Interviewer: The target is an ApeI dehydratase-like domain-containing protein from a Gammaproteobacteria bacterium, and the design is a 66-residue minibinder.

Target sequence: MLEFDSVDWSDQPPQLVARCRLRADLASFRGHFPSRPLLPAVSQLLIVQDLAARRWGPIVAASRFKFIAPLVPGDTLTVRITPRAASRLDVEIIKQENVATKGTLTVAEP

Starting design: MEKPIIREYDLIAYQKGNTLYTKAVVIDEDGIETTIKAQKPSEEKSPEAVSEFFREMLLYLLERYN

The predicted pose of the binder on its target:
Amino acid sequence: MLEFDSVDWSDQPPQLVARCRLRADLASFRGHFPSRPLLPAVSQLLIVQDLAARRWGPIVAASRFKFIAPLVPGDTLTVRITPRAASRLDVEIIKQENVATKGTLTVAEP
Amino acid sequence: MEKPIIREYDLIAYQKGNTLYTKAVVIDEDGIETTIKAQKPSEEKSPEAVSEFFREMLLYLLERYN
């Protein structure tokens, strides 16, 4: 399981910021791929969905998630989740100052 | 046997009547698009049930594409 070193809430601007370092022994790297391990796109979705759900409640959609750069063992990641209008959350996963993954989550309406 | 590298995901879950639905659109690095749909009966009518089914689709995709 990926564990975050920190999870912080900012009020201005409103956003959740979580930081971690990808450990080489994460189970998510097994089988994907033996000669060049990377964090699978679906694992990234699960991670950000679980993180967002803890703060904002049930997630029912992930829209236009794009996987721009691979996330590999040793990477230091910043996950930034920014609430927007209409129960949408903008998500970025940043490695070394560059966006590696971006997309939108939708929180269920009450 | 080697699983494709995925470039883009779109995934939604919703409830219509007594049935939960999910749909995933997956685009790999070669631009090949795959659509995966699932449904199951559900007596529970709540946002939590919909979100649980959303997460079940993610777990299915993890097994298929990980």

How does it sit?

Designer: Every structure and binding effect here comes from prediction, not measurement. The binder's first strand pairs with the target's, with backbone hydrogen bonds from binder R7, Y9, L11 and A13 to target F67, F65, A62 and V60, respectively. Alongside, the binder's helix lays F54, L58, L59, L61 and L62 over a largely nonpolar surface that includes target V42, L45 and L46.

Interviewer: Each candidate is compared with the baseline, the best design so far. Take E to D at position 8, a strand residue that lies against target K66 and forms a salt bridge with it. Predicted gain, loss, or wash?

Designer: A wash. D8 keeps both interactions, so the shorter acid apparently still reaches the lysine.

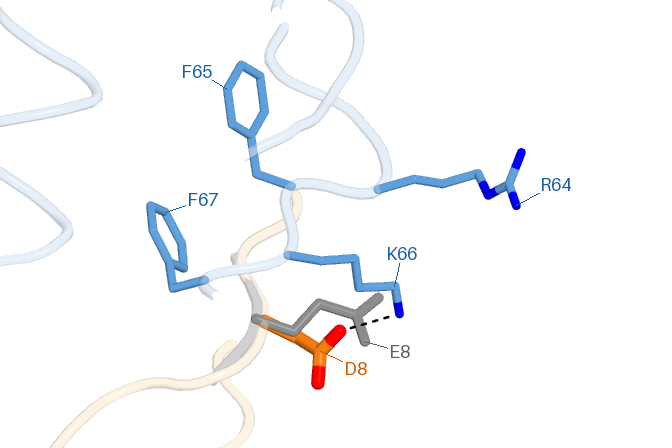
E to D at position 8 beside target F65 and K66, with the old side chain gray, the new one orange and target residues blue. Each close-up shows one of several predicted models, with close polar atoms joined by dashes; the discussion ignores those that don't recur across predictions.

Interviewer: In the helix, L59 rests on target L46. How would you classify L to E at position 59 for predicted affinity?

Designer: Neutral. E59 only grazes L46, and binder R55 trades target L46 and D50 for Q49. Glutamate is a poor partner for leucine, so the original contact probably contributes little.

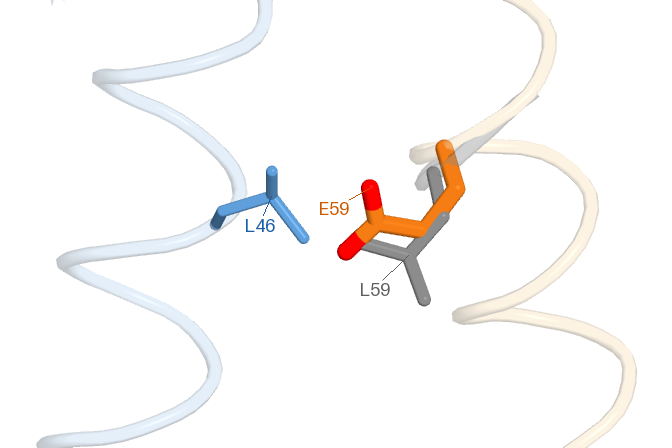
L to E at position 59, with target L46.

Interviewer: Binder S51, also helical, touches target P58 and hydrogen-bonds to the backbone of target I59. If I introduce S to T at position 51, does predicted binding go down?

Designer: No, it holds steady. Threonine retains the hydroxyl and both contacts, and its extra methyl seems to be tolerated.

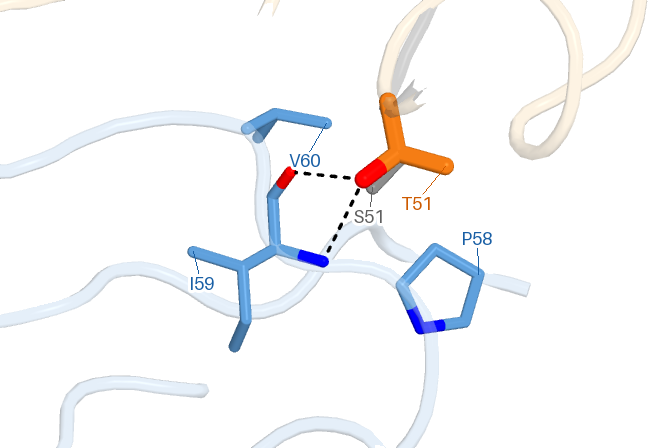
S to T at position 51, with target P58, I59 and V60.

Interviewer: Quick check on K to I at position 3, a loop residue that just brushes target F33: gain, loss, or wash?

Designer: A predicted wash. Isoleucine hardly reaches F33 either, so its hydrophobicity probably goes unused. Contacts shift elsewhere, with binder I6 meeting target F67 and binder P47 meeting target A108, to no net effect.

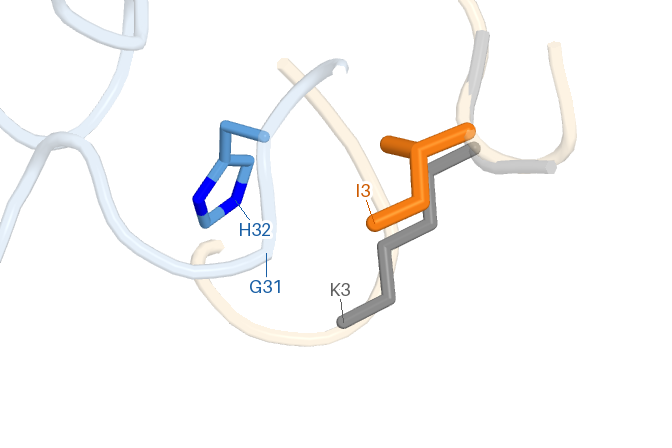
K to I at position 3, near target G31 and H32.

Interviewer: On the helix, R55 leans on target L46 and forms a salt bridge with target D50. Is R to K at position 55 affinity-enhancing, affinity-reducing, or neutral?

Designer: Neutral, as modelled. K55 gives up both and settles against target Q49, suggesting the salt bridge is dispensable.

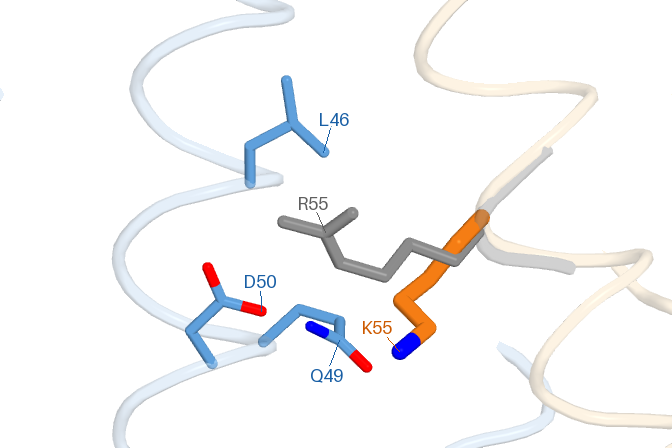
R to K at position 55, with target L46, Q49 and D50.

Interviewer: The baseline still has E8 paired with target K66. With E to A at position 8, does binding drop?

Designer: No, it is expected to stay level. Alanine loses the salt bridge and only skims target F65 and F67. With glutamate, aspartate and alanine faring alike, the charge looks optional.

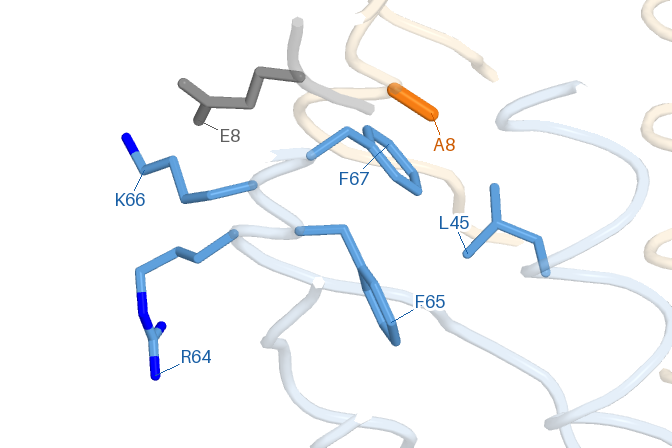
E to A at position 8, with target F65, K66 and F67.

Interviewer: What about Y to F at position 65, in the binder's closing loop, where the tyrosine has only a glancing contact with target H32?

Designer: The prediction is a wash. The phenylalanine has no lasting target contact, so the missing hydroxyl probably had little to do.

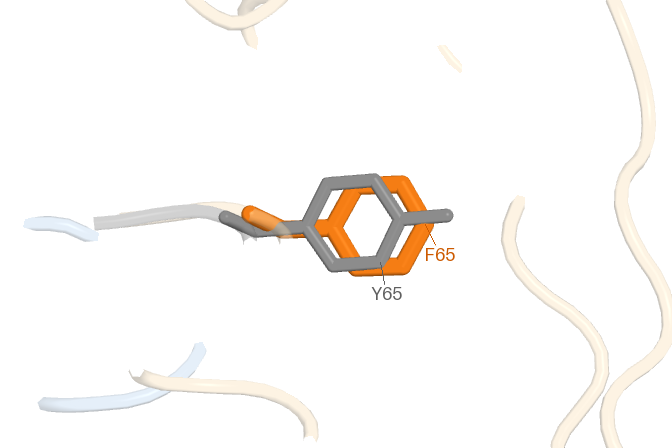
Y to F at position 65, with no target residue close enough to draw.

Interviewer: Next door, binder N66 sits against target P40. How do you classify N to F at position 66?

Designer: Neutral for predicted affinity. The ring keeps P40 and adds target H32 and F33, while binder Y9 leaves target A41 and V42. Touching more of the target does not automatically help.

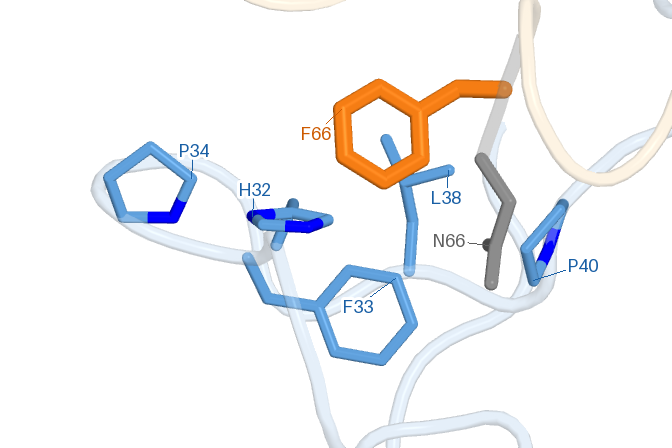
N to F at position 66, with the old binder laid onto the new pose and target H32, F33 and P40 shown.

Interviewer: And if I introduce N to Q at position 66, again replacing the asparagine on target P40, does binding go down?

Designer: No, predicted binding goes up, and this becomes the baseline. Q66 touches target F33 instead of P40. Binder I6 gains target F67, P47 gains target A108, and R55 moves from target L46 to Q49, while Y9 leaves target A41 and V42. A longer, flexible amide may suit this spot, but neutral candidates show similar shifts, so the contacts don't explain the gain.

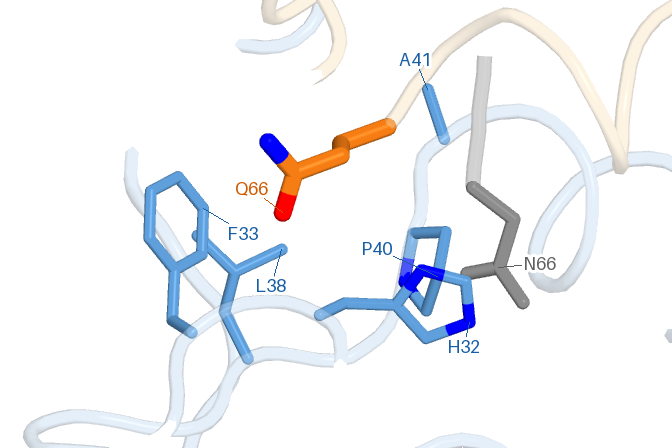
N to Q at position 66, with the old binder laid onto the new pose and target H32, F33 and P40 shown.

Interviewer: With Q66 carried forward, consider S to T at position 46, a binder loop residue without a consistent target contact. Gain, loss, or wash?

Designer: A computed wash. Threonine finds no partner either. Binder Q66 slips off target F33 at no apparent cost, which suggests that contact isn't essential.

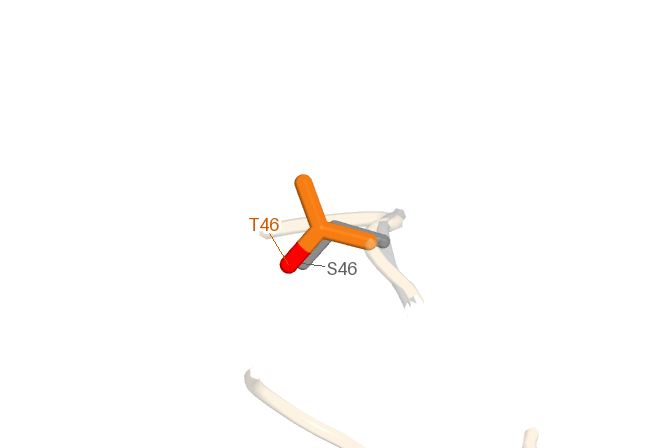
S to T at position 46, with no target residue within drawing range.

Interviewer: On this baseline, E8 still lies against target K66 with its salt bridge. Classify E to D at position 8 here.

Designer: Predicted neutral. D8 keeps the salt bridge, though it no longer nestles against the lysine. Side-chain length again seems unimportant.

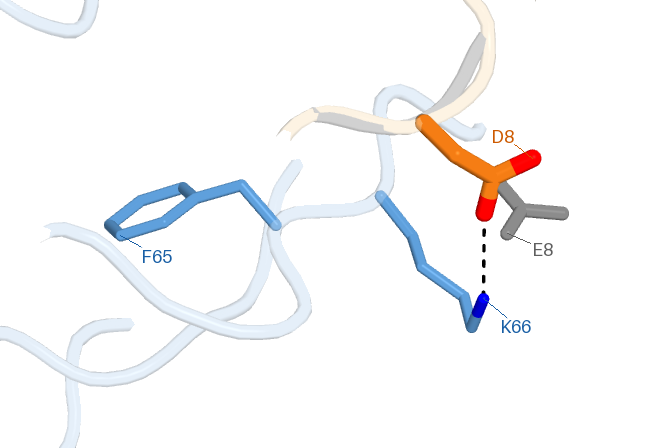
E to D at position 8, with target F65 and K66.

Interviewer: Binder L61, on the helix, touches target V42. Does L to V at position 61 lower binding?

Designer: No, it holds steady in the prediction. Valine still reaches V42, so a smaller nonpolar group seems sufficient. Binder R55 regains its salt bridge with target D50, without a net benefit.

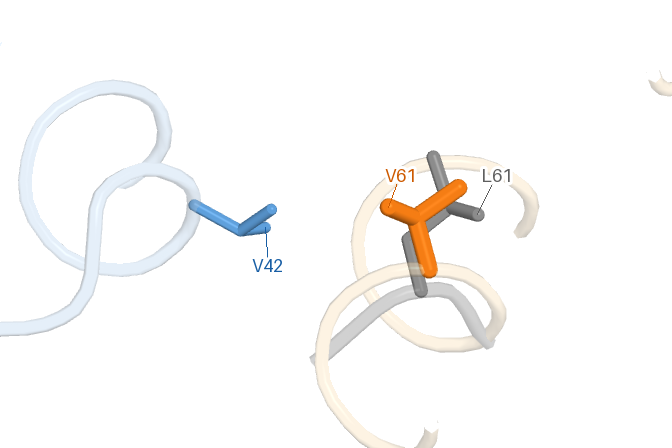
L to V at position 61, with target V42.

Interviewer: In the strand, Y9 now contacts target L45 and F67, and its backbone bonds to target F65. Y to F at position 9: gain, loss, or wash?

Designer: A predicted gain, making this the new baseline. F9 keeps the backbone bond and L45, and touches target A62 in place of F67. The likely reason is that these nonpolar surroundings suit a plain ring better than one with a hydroxyl, which is costly to bury without a partner. The gain comes even though binder L61 loses target V42 and Q66 loses target F33.

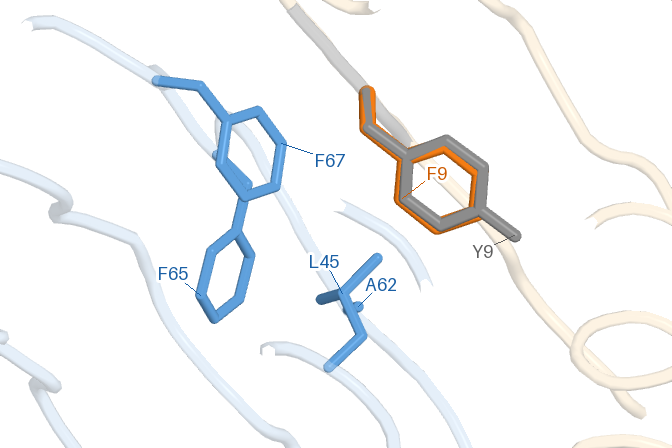
Y to F at position 9, with target L45, A62, F65 and F67.

Interviewer: The baseline now carries F9 and Q66. Binder R7 pairs backbone to backbone with target F67. Where does R to K at position 7 fall?

Designer: Neutral, by the prediction. K7 preserves the pairing and adds a side-chain hydrogen bond to the F67 backbone. The main chain probably does most of the work here.

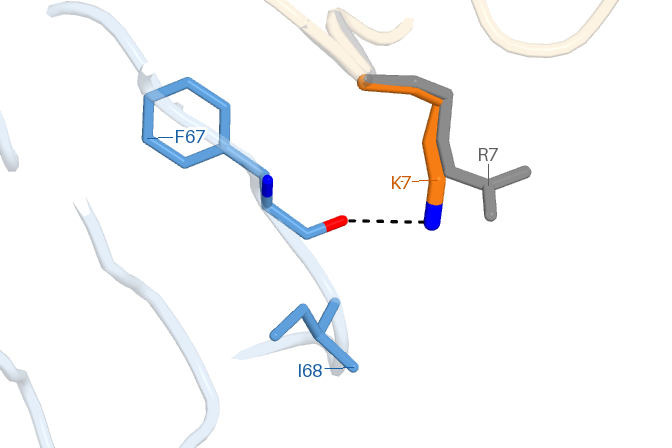
R to K at position 7, with target F67 and I68.

Interviewer: Further along that strand, D10 hydrogen-bonds to the backbone of target R64. Does binding fall with D to N at position 10?

Designer: No, modelled binding stays about the same. The amide also bonds to that backbone, so a negative charge appears unnecessary.

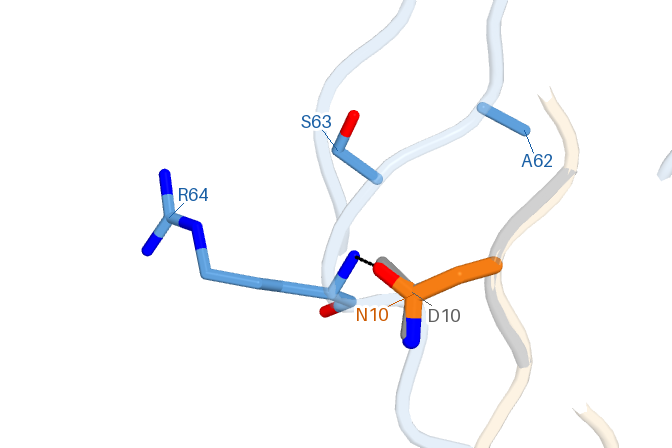
D to N at position 10, with target A62, S63 and R64.

Interviewer: In this baseline, binder R55 rests against target Q49. Gain, loss, or wash for R to H at position 55?

Designer: A predicted wash. Histidine contacts target L46 instead. This position appears able to switch side chains and partners with little consequence.

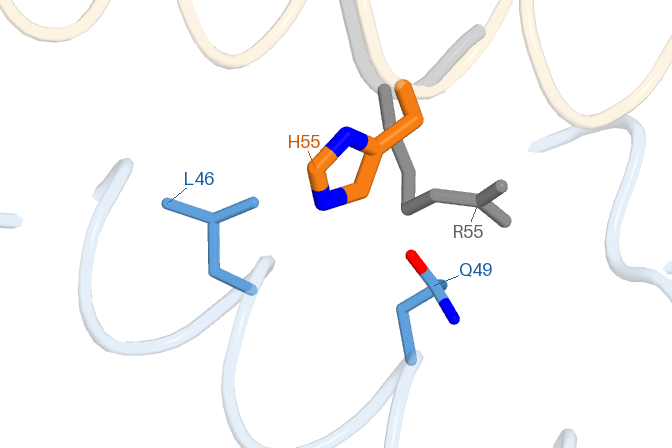
R to H at position 55, with target L46 and Q49.

Interviewer: Which design comes out best overall?

Designer: The one with N to Q at position 66 and Y to F at position 9. It is predicted to bind far better than the start, and its interface is modelled with confidence.

Final design: MEKPIIREFDLIAYQKGNTLYTKAVVIDEDGIETTIKAQKPSEEKSPEAVSEFFREMLLYLLERYQ

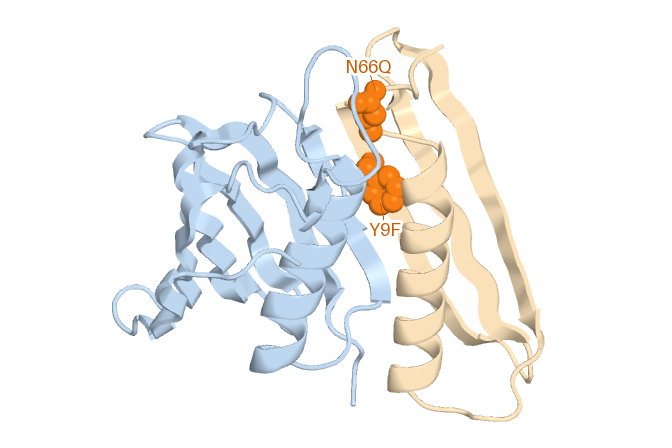
The whole final complex, with the target pale blue, the binder pale orange and the changed side chains, F9 and Q66, as orange spheres.

Interviewer: So what does this target want from a binder?

Designer: The predictions favor a strand paired through binder positions 7, 9, 11 and 13, with phenylalanine at 9 against target L45 and A62. On the helix, binder F54 spans target Q49 and I59 through A62, L58 covers target V42, L45 and L46, and V50 and L62 meet target V60 and V42, respectively. That suggests keeping these nonpolar, although no candidate tests them. Polar groups that bond to the target's backbone fit at binder positions 10 and 51: aspartate or asparagine at 10, serine or threonine at 51. At binder position 66, glutamine is favored over asparagine and phenylalanine, for unclear reasons.

No candidate is predicted to bind clearly worse than its baseline, so the cautions are mild. Avoid tyrosine's hydroxyl at binder position 9, and don't rely on the salt bridges to target K66 and D50, or on extra hydrophobic groups at the binder's ends, to improve predicted affinity.